Scientist: The target is the sn-glycerol-3-phosphate transporter from Comamonadaceae: MSHPFSARHALVLGALLLGTAASAQNNNSTSDWAGWTFGLSPYTLHYSDAKKENEWEPDDEKHSYVWLVQAEKRLDARHIAGLALFSNSFGQFTQYAYYGWQFQPLDSLPGLYAKVTAGVIHGYKEPYHKKIPFNHKSGWGLTAIPAIGYQITPHWSAQLNILGNAGLMAQINYTLR

The starting design is a 76-residue minibinder: SGGFAAAVLSQLPPNDDKDDLAALIVFYRVVIHPLQKMIEKYKKEGDDPDNLESIRQLRAIKKGAEKALAALLAQQ

Predicted structure:
């Protein structure tokens, strides 16, 4: 990542997560943006710990909120891959590259979906490296995130990510058709 | 195809194309600002190797987002 190709790596991270691996079968992946989903979360609610004003703030910087952006590709009827970039509750830039599963848990409610992702996370560095399991002091780790959501229209969905230390993250997604 | 932004634009359908284009423009505009703020935050925190690497990564991502945004705006 230390090369001028790093700017292309930012684009390639999006493309990698959006399906270069899934669409490398010579089916022009640029013509198959259908099923690509872009997500935004303006806030994360760590309702029990972060809101107790645990004096954790990155040195008085006015981080008014945790933010997340996410790009995700549906690989087939059940599988997804994606990248999330966010500022964690401790003000650290964090990246999560993942593979996952998305399914409809209730046939009677076809807009409802459940999602479980797992992957490589980076950004929880000292002194917060122990805030997620399987995380090294260098900030590299493995994590899994369950989520539940609802596809409101063919494009828009709302989603709740269940963050393993009693936090919830709400996000709004837009799916390209 | 010429990069991520061009690839995105070539795939958008006609009428949903305008809605998809608008949504992507908003997405990239929303991301660029916090990326820049994080770069500035890390620059204030000093020049240790972890901060320099974070800055490098953030700059690369921000530059990619800026290129994607510019290409999307050219299609409006």
């Amino acid at each position: 990542m230390s090369h001028p190709f790093s700017a292309r790596h930012a684009l390639v991270l999006g493309a990698l997560l959006l399906g270069t691996a899934a669409s490398a079968q010579n089916n022009n992946s640029t013509s198959d943006w259908a099923g690509w989903t872009f997500g935004l979360s303006p806030y994360t609610l760590h309702y029990s710990d972060a809101k107790k004003e645990n004096e954790w703030e990155p040195d008085d910087e006015k981080h008014s909120y945790v933010w997340l952006v996410q790009a995700e590709k549906r690989l087939d009827a059940r599988h997804i891959a994606g990248l999330a970039l966010f500022s964690n509750s401790f003000g650290q830039f964090t990246q999560y590259a993942y593979y996952g599963w998305q399914f409809q848990p209730l046939d009677s409610l076809p807009g409802l979906y459940a999602k479980v992702t797992a992957g490589v996370i980076h950004g929880y560095k000292e002194p917060y490296h122990k805030k997620i399991p399987f995380n090294h002091k260098s900030g590299w780790g493995l994590t899994a995130i369950p989520a539940i959501g609802y596809q409101i229209t063919p494009h828009w969905s709302a989603q709740l990510n269940i963050l393993g230390n009693a936090g919830l993250m709400a996000q709004i997604n837009y799916t390209l058709r | 195809s010429g990069g991520f932004a061009a690839a995105v634009l070539s795939q958008l359908p006609p009428n949903d194309d305008k809605d998809d284009l608008a949504a992507l423009i908003v997405f990239y505009r929303v991301v660029i600002h916090p990326l820049q703020k994080m770069i500035e935050k890390y620059k204030k925190e000093g020049d240790d190797p972890d901060n320099l690497e974070s800055i490098r990564q953030l700059r690369a991502i921000k530059k990619g987002a800026e290129k994607a945004l510019a290409a999307l705006l050219a299609q409006q």

Where do they meet?

Colleague: The binder's three helices lie against a largely hydrophobic surface built mainly from target strands, including Phe38, Leu40, Trp67, Val69, Phe93, Tyr174 and Leu176. All structures and binding effects here come from a computer model, not from measurement.

Scientist: The first trial puts tyrosine in place of loop residue Asp16 and, in helix 2, tryptophan in place of Asp20 and lysine in place of Met38. What happens?

Colleague: Predicted binding is weaker, with no reliable pose. Asp16 has no stable contact, but Asp20 hydrogen-bonds to target Tyr174, and Met38 lies against target Trp67, Ser87 and Phe93. Losing either could matter. The start remains the parent, the design on which changes are made.

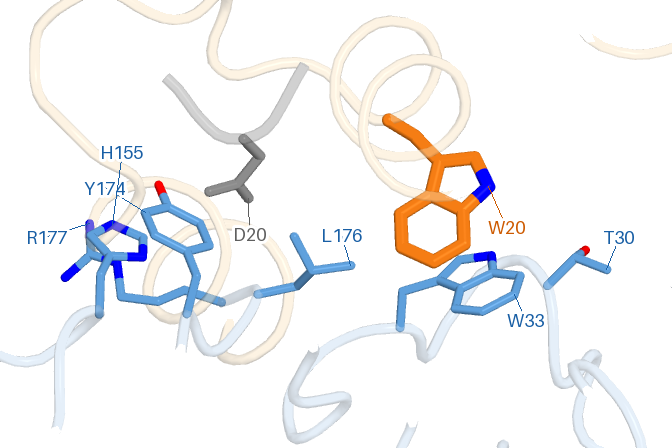
Tryptophan (orange) in place of Asp20 (gray), overlaid on the parent's pose, with target residues including Tyr174 and Leu176 in blue. Each close-up shows one of several predicted models, with close polar atoms joined by dashes; only those that persist from model to model count as bonds in the text.

Scientist: What about asparagine in place of Pro34, in helix 2?

Colleague: That is predicted to bind far better and becomes the parent. Both residues rest against target Trp67, so the contact alone doesn't explain it. Proline disrupts helical hydrogen bonding, and the pose shifts, so removing it may let the helix settle better.

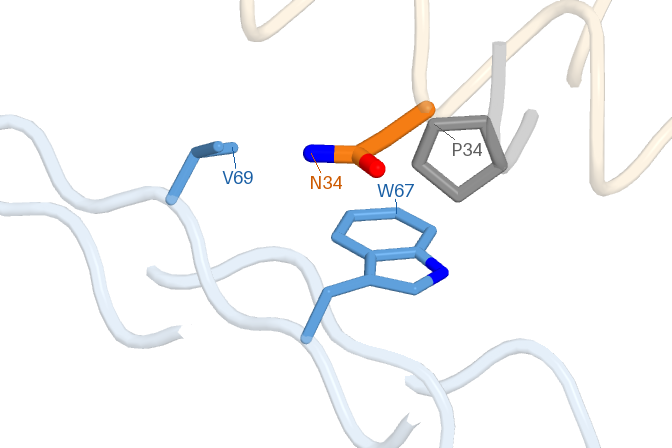
Asparagine in place of Pro34, beside target Trp67 and Val69.

Scientist: And leucine in place of Val30, one turn earlier?

Colleague: Predicted binding is much weaker. Valine fits against target Leu40, whereas the variant cannot be placed with confidence. The longer side chain may simply lack room.

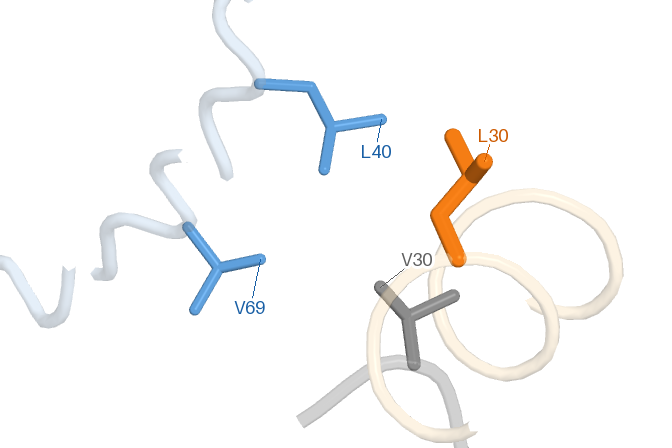
Leucine in place of Val30, with target Leu40 and Val69.

Scientist: Take methionine in place of Gly2 in helix 1, with tyrosine in place of Ile61 and serine in place of Ala68 in helix 3.

Colleague: The prediction is about the same, so the parent stays. In a shifted pose, tyrosine keeps isoleucine's contact with target Phe93 and adds Gly14 and Leu85. Binder position 2 stays free, and 68 only grazes the target either way. Extra contacts need not bring a gain.

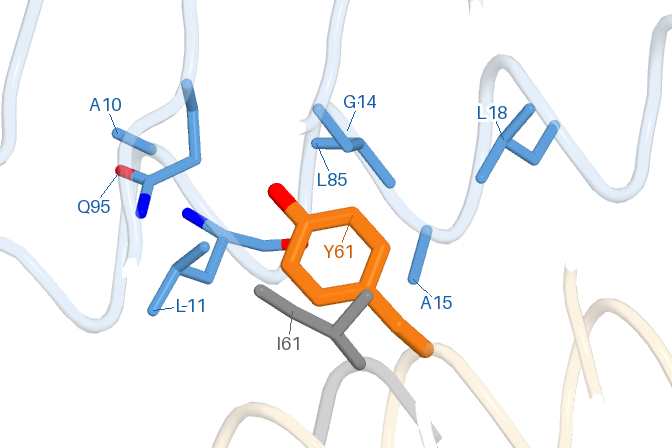
Tyrosine in place of Ile61, near target Gly14, Leu18 and Leu85.

Scientist: How does phenylalanine in place of Leu24 fare in helix 2?

Colleague: It is predicted to bind far worse. Leucine touches target Trp33, Phe38 and Leu176, while the ring keeps only the latter two. The pose moves, and binder Asp20 loses its hydrogen bond to the backbone of target Arg177, suggesting that the bulk displaces the helix.

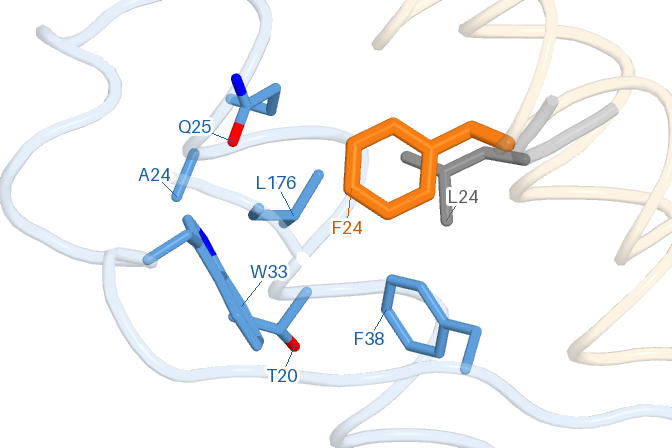
Phenylalanine in place of Leu24, among target Trp33, Phe38 and Leu176.

Scientist: On the same helix, what does valine in place of Phe27 do?

Colleague: Predicted binding becomes far weaker. The ring spans target Phe38, Leu40, Val69 and Gln70, and with valine no dependable pose emerges. Valine is hydrophobic too, but probably too small to cover that patch.

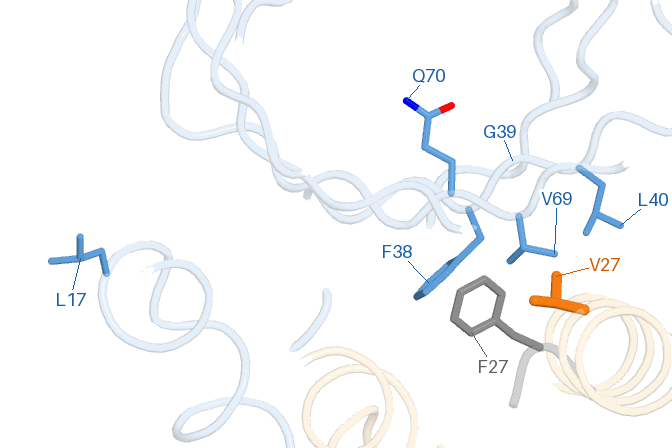
Valine in place of Phe27, facing target Phe38, Leu40, Val69 and Gln70.

Scientist: And valine in place of Gln57, in helix 3?

Colleague: Predicted binding is essentially unchanged. Glutamine has no lasting partner; valine reaches target Leu11 as the pose shifts, but that contact seems to add little.

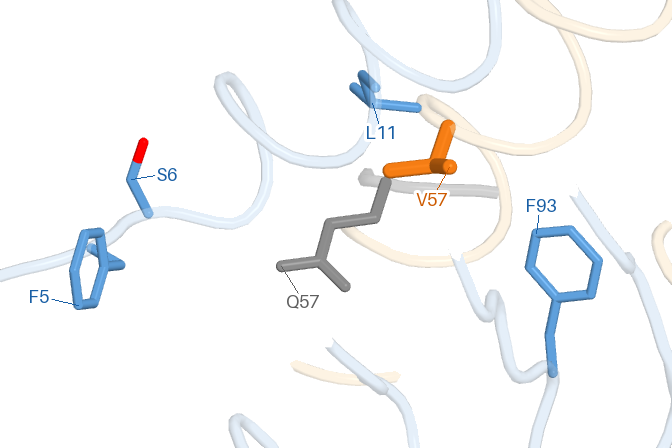
Valine in place of Gln57, near target Leu11 and Phe93.

Scientist: Suppose we have lysine in place of Asp20, plus leucine in place of Glu53 and isoleucine in place of Gln57 in helix 3.

Colleague: The variant is predicted to bind much worse, and its pose is uncertain. Of the three original residues, only Asp20 steadily engages the target, touching Leu176 and hydrogen-bonding to Tyr174 and the Arg177 backbone. Replacing that acceptor with a long, positive side chain is the likeliest cause, though this trial doesn't isolate it.

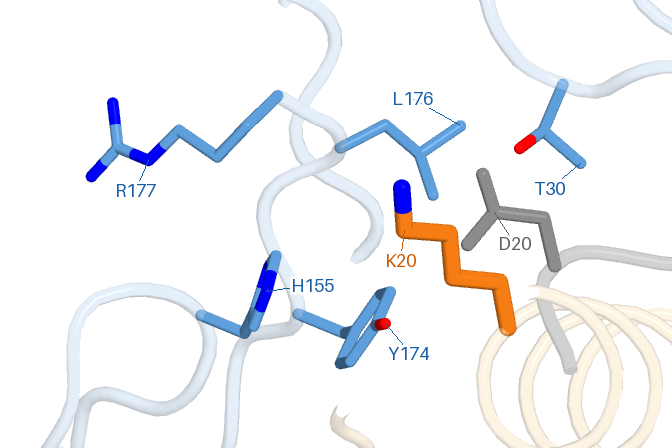
Lysine in place of Asp20, with target Tyr174, Leu176 and Arg177.

Scientist: What about aspartate in place of Leu9, in helix 1?

Colleague: It makes little difference to predicted binding. Neither side chain holds onto the target, which may be why a charge is tolerated. The pose shifts and binder Lys37 meets target Tyr65, without evident benefit.

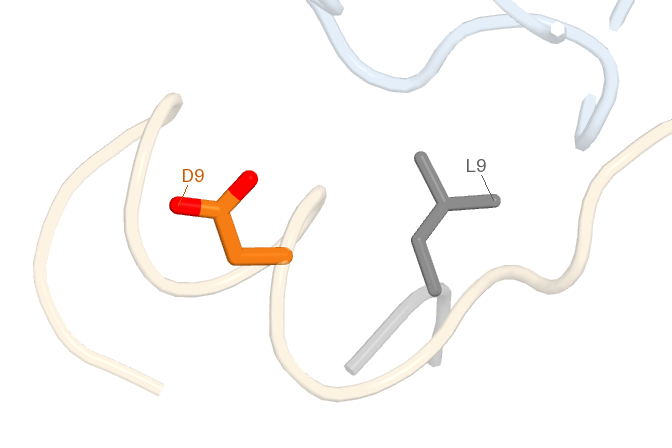
Aspartate in place of Leu9, with the parent overlaid on the new pose.

Scientist: And tryptophan in place of Tyr28, in helix 2?

Colleague: Predicted binding is weaker. Tryptophan keeps the contact with target Leu17 and adds Ala21, but binder Asp20 loses its bond to target Arg177, and binder Leu24 parts from target Trp33. Accommodating the larger ring may cost more than it gains.

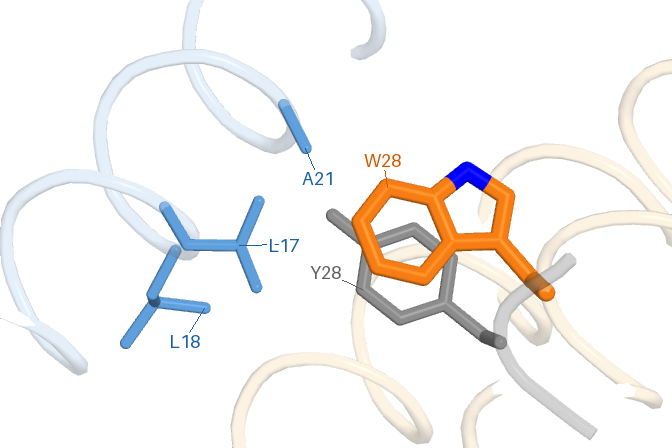
Tryptophan in place of Tyr28, beside target Leu17, Leu18 and Ala21.

Scientist: Near the end of helix 3, how does methionine in place of Gln75 do?

Colleague: This one is predicted to bind better and is carried forward. Glutamine only brushes target Ala24, whereas methionine lies along Ala24, Gln25, Asn28 and Ser29. The shifted pose also brings binder Glu53 to target Ser6 and binder Gln57 to target Ala10. The flexible, nonpolar side chain may help seat this helix.

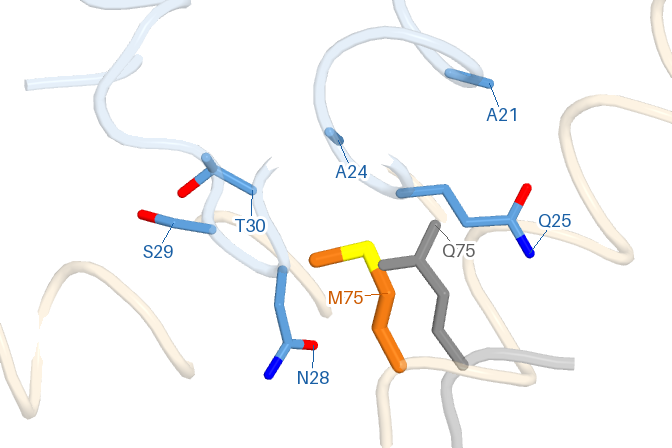
Methionine in place of Gln75, with target Ala24, Gln25, Asn28 and Ser29.

Scientist: Next is valine in place of Leu12, in the loop after helix 1.

Colleague: Predicted binding stays about level, and the parent is kept. Leucine has no stable contact, and valine just grazes target Trp33. As the pose shifts, binder Phe4 and Asp19 gain contacts with target Ala15 and Tyr174 respectively, while binder Tyr28 loses target Leu17 and Thr20. These may cancel out.

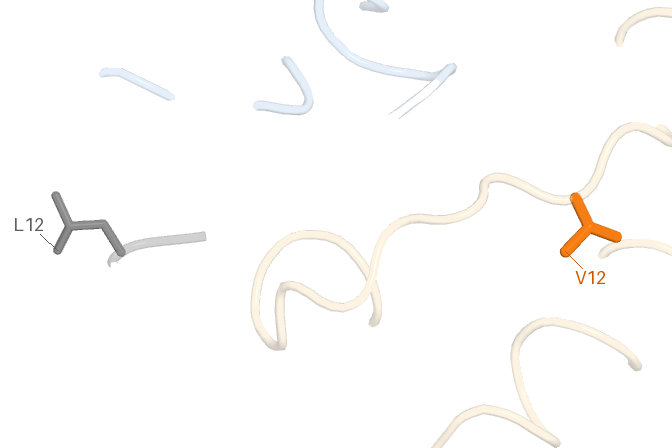
Valine in place of Leu12, with the parent superimposed on the new pose.

Scientist: What if valine in place of Leu12 comes with leucine in place of Asp16 and glutamine in place of Met38?

Colleague: Predicted binding is far stronger, and all three enter the parent. Val12 again only skims target Trp33. Position 16 trades a hydrogen bond with target His155 for hydrophobic packing against Leu176. Where methionine only packed, Gln38 hydrogen-bonds to target Trp67, Ser87 and the Gly91 backbone, still touching Phe93. Its amide can both donate and accept, which plausibly suits that spot.

The pose also shifts, bringing binder Phe4 onto target Leu17 and Leu83, and binder Ala5 onto target Leu85, while binder Asp20 and Tyr28 let go of target Arg177 and Leu17 respectively. Valine alone is neutral, so the gain probably involves Leu16, Gln38 or both.

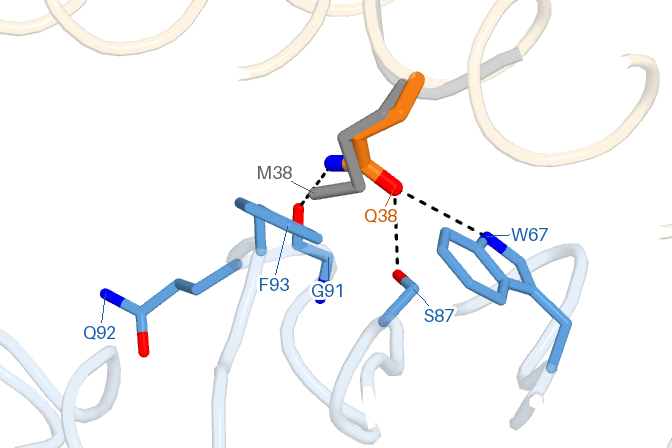
Glutamine in place of Met38, with the parent overlaid on the new pose, near target Trp67, Ser87, Gly91 and Phe93.

Scientist: And serine in place of Asp48, between helices 2 and 3?

Colleague: There is no real change in the prediction. Neither residue makes a steady contact from this loop, and the parent stays.

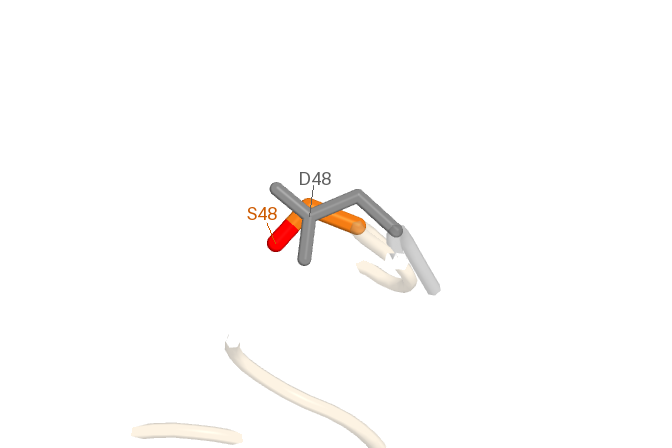
Serine in place of Asp48 on the binder.

Scientist: Back in the first loop, what about phenylalanine in place of Pro13?

Colleague: It is predicted to bind far worse. Proline rests on target Trp33; phenylalanine instead reaches Trp36, Phe38 and Leu176. Binder Asp20 regains target Arg177, but helix 1 loses target Leu17, Leu83 and Leu85. The ring may pull the binder out of position, or the loop may need proline's rigidity.

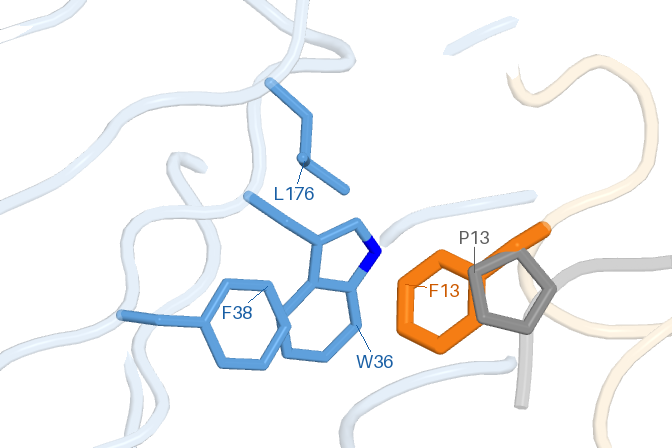
Phenylalanine in place of Pro13, with the parent overlaid on the new pose, by target Trp36, Phe38 and Leu176.

Scientist: How does leucine in place of Phe27 compare with the parent?

Colleague: Predicted binding is much weaker. Of the target patch beneath the ring, leucine only brushes Phe38, and binder Phe4 loses target Leu17. As with valine, an aliphatic side chain seems unable to replace the broad, flat ring.

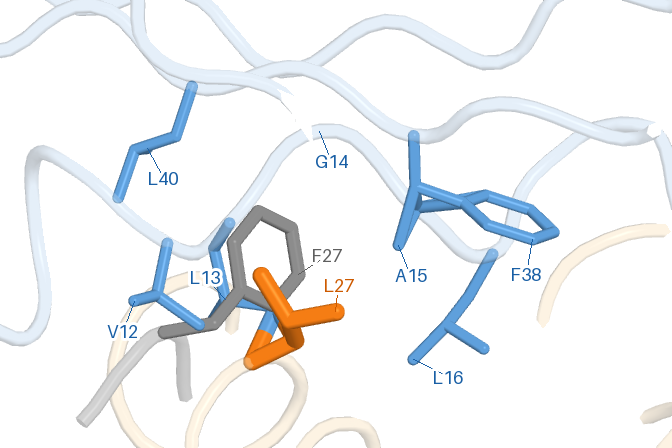
Leucine in place of Phe27, near target Phe38 and Leu40.

Scientist: Consider alanine in place of Leu16, isoleucine in place of Phe27 and, further along helix 2, isoleucine in place of Lys41.

Colleague: That combination is predicted to bind far worse. Ala16 loses target Leu176, and Ile27 keeps target Phe38 and Leu40 but misses Val69 and Gln70. Ile41 touches target Glu61 instead of hydrogen-bonding to the Gly91 backbone. New packing of binder Lys37 on target Tyr65 and binder Gln38 on target Trp67 doesn't compensate. The missing ring is a suspect, but all three changes could contribute.

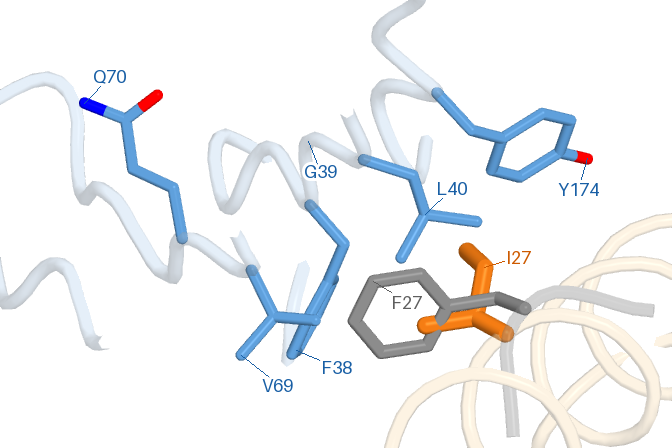
Isoleucine in place of Phe27, with target Phe38, Leu40, Val69 and Gln70.

Scientist: Which design comes out best overall?

Colleague: The one carrying Val12, Leu16, Asn34, Gln38 and Met75, which has a confidently modelled interface and is predicted to bind far better than the start: SGGFAAAVLSQVPPNLDKDDLAALIVFYRVVIHNLQKQIEKYKKEGDDPDNLESIRQLRAIKKGAEKALAALLAMQ

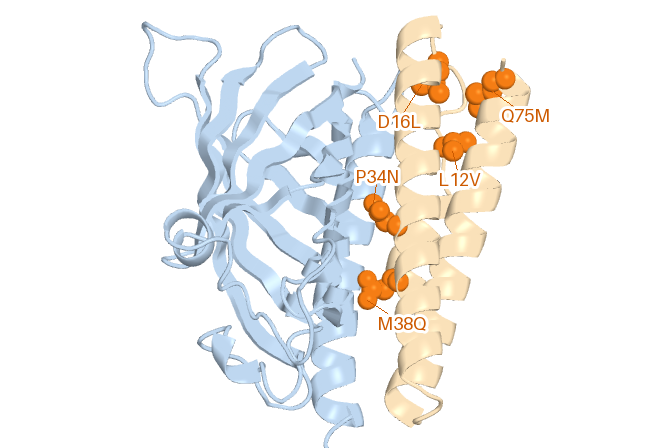
The final complex, with the target pale blue, the binder pale orange and side chains that differ from the start as orange spheres.

Scientist: So what does this target want from a binder?

Colleague: The predictions favor an interface carried by helix 2, with an aromatic ring at 27 over target Phe38, Leu40 and Val69, flanked by leucine at 24 and valine at 30. They prefer asparagine to proline at 34. On either side they favor hydrogen bonds, from binder Asp20 to target Tyr174, and from binder Gln38, Lys41 and Tyr42 to the region around target Gly91 and Phe93.

The favored loop has proline at 13 and leucine at 16, though Leu16 and Gln38 are only assessed together. Methionine at 75 helps when introduced, although its contacts don't persist in the final interface. The predictions argue against enlarging binder positions 13, 24, 28 or 30, shrinking Phe27 and, less directly, replacing Asp20. Changes at 9, 12, 48 and 57 make little difference on their own.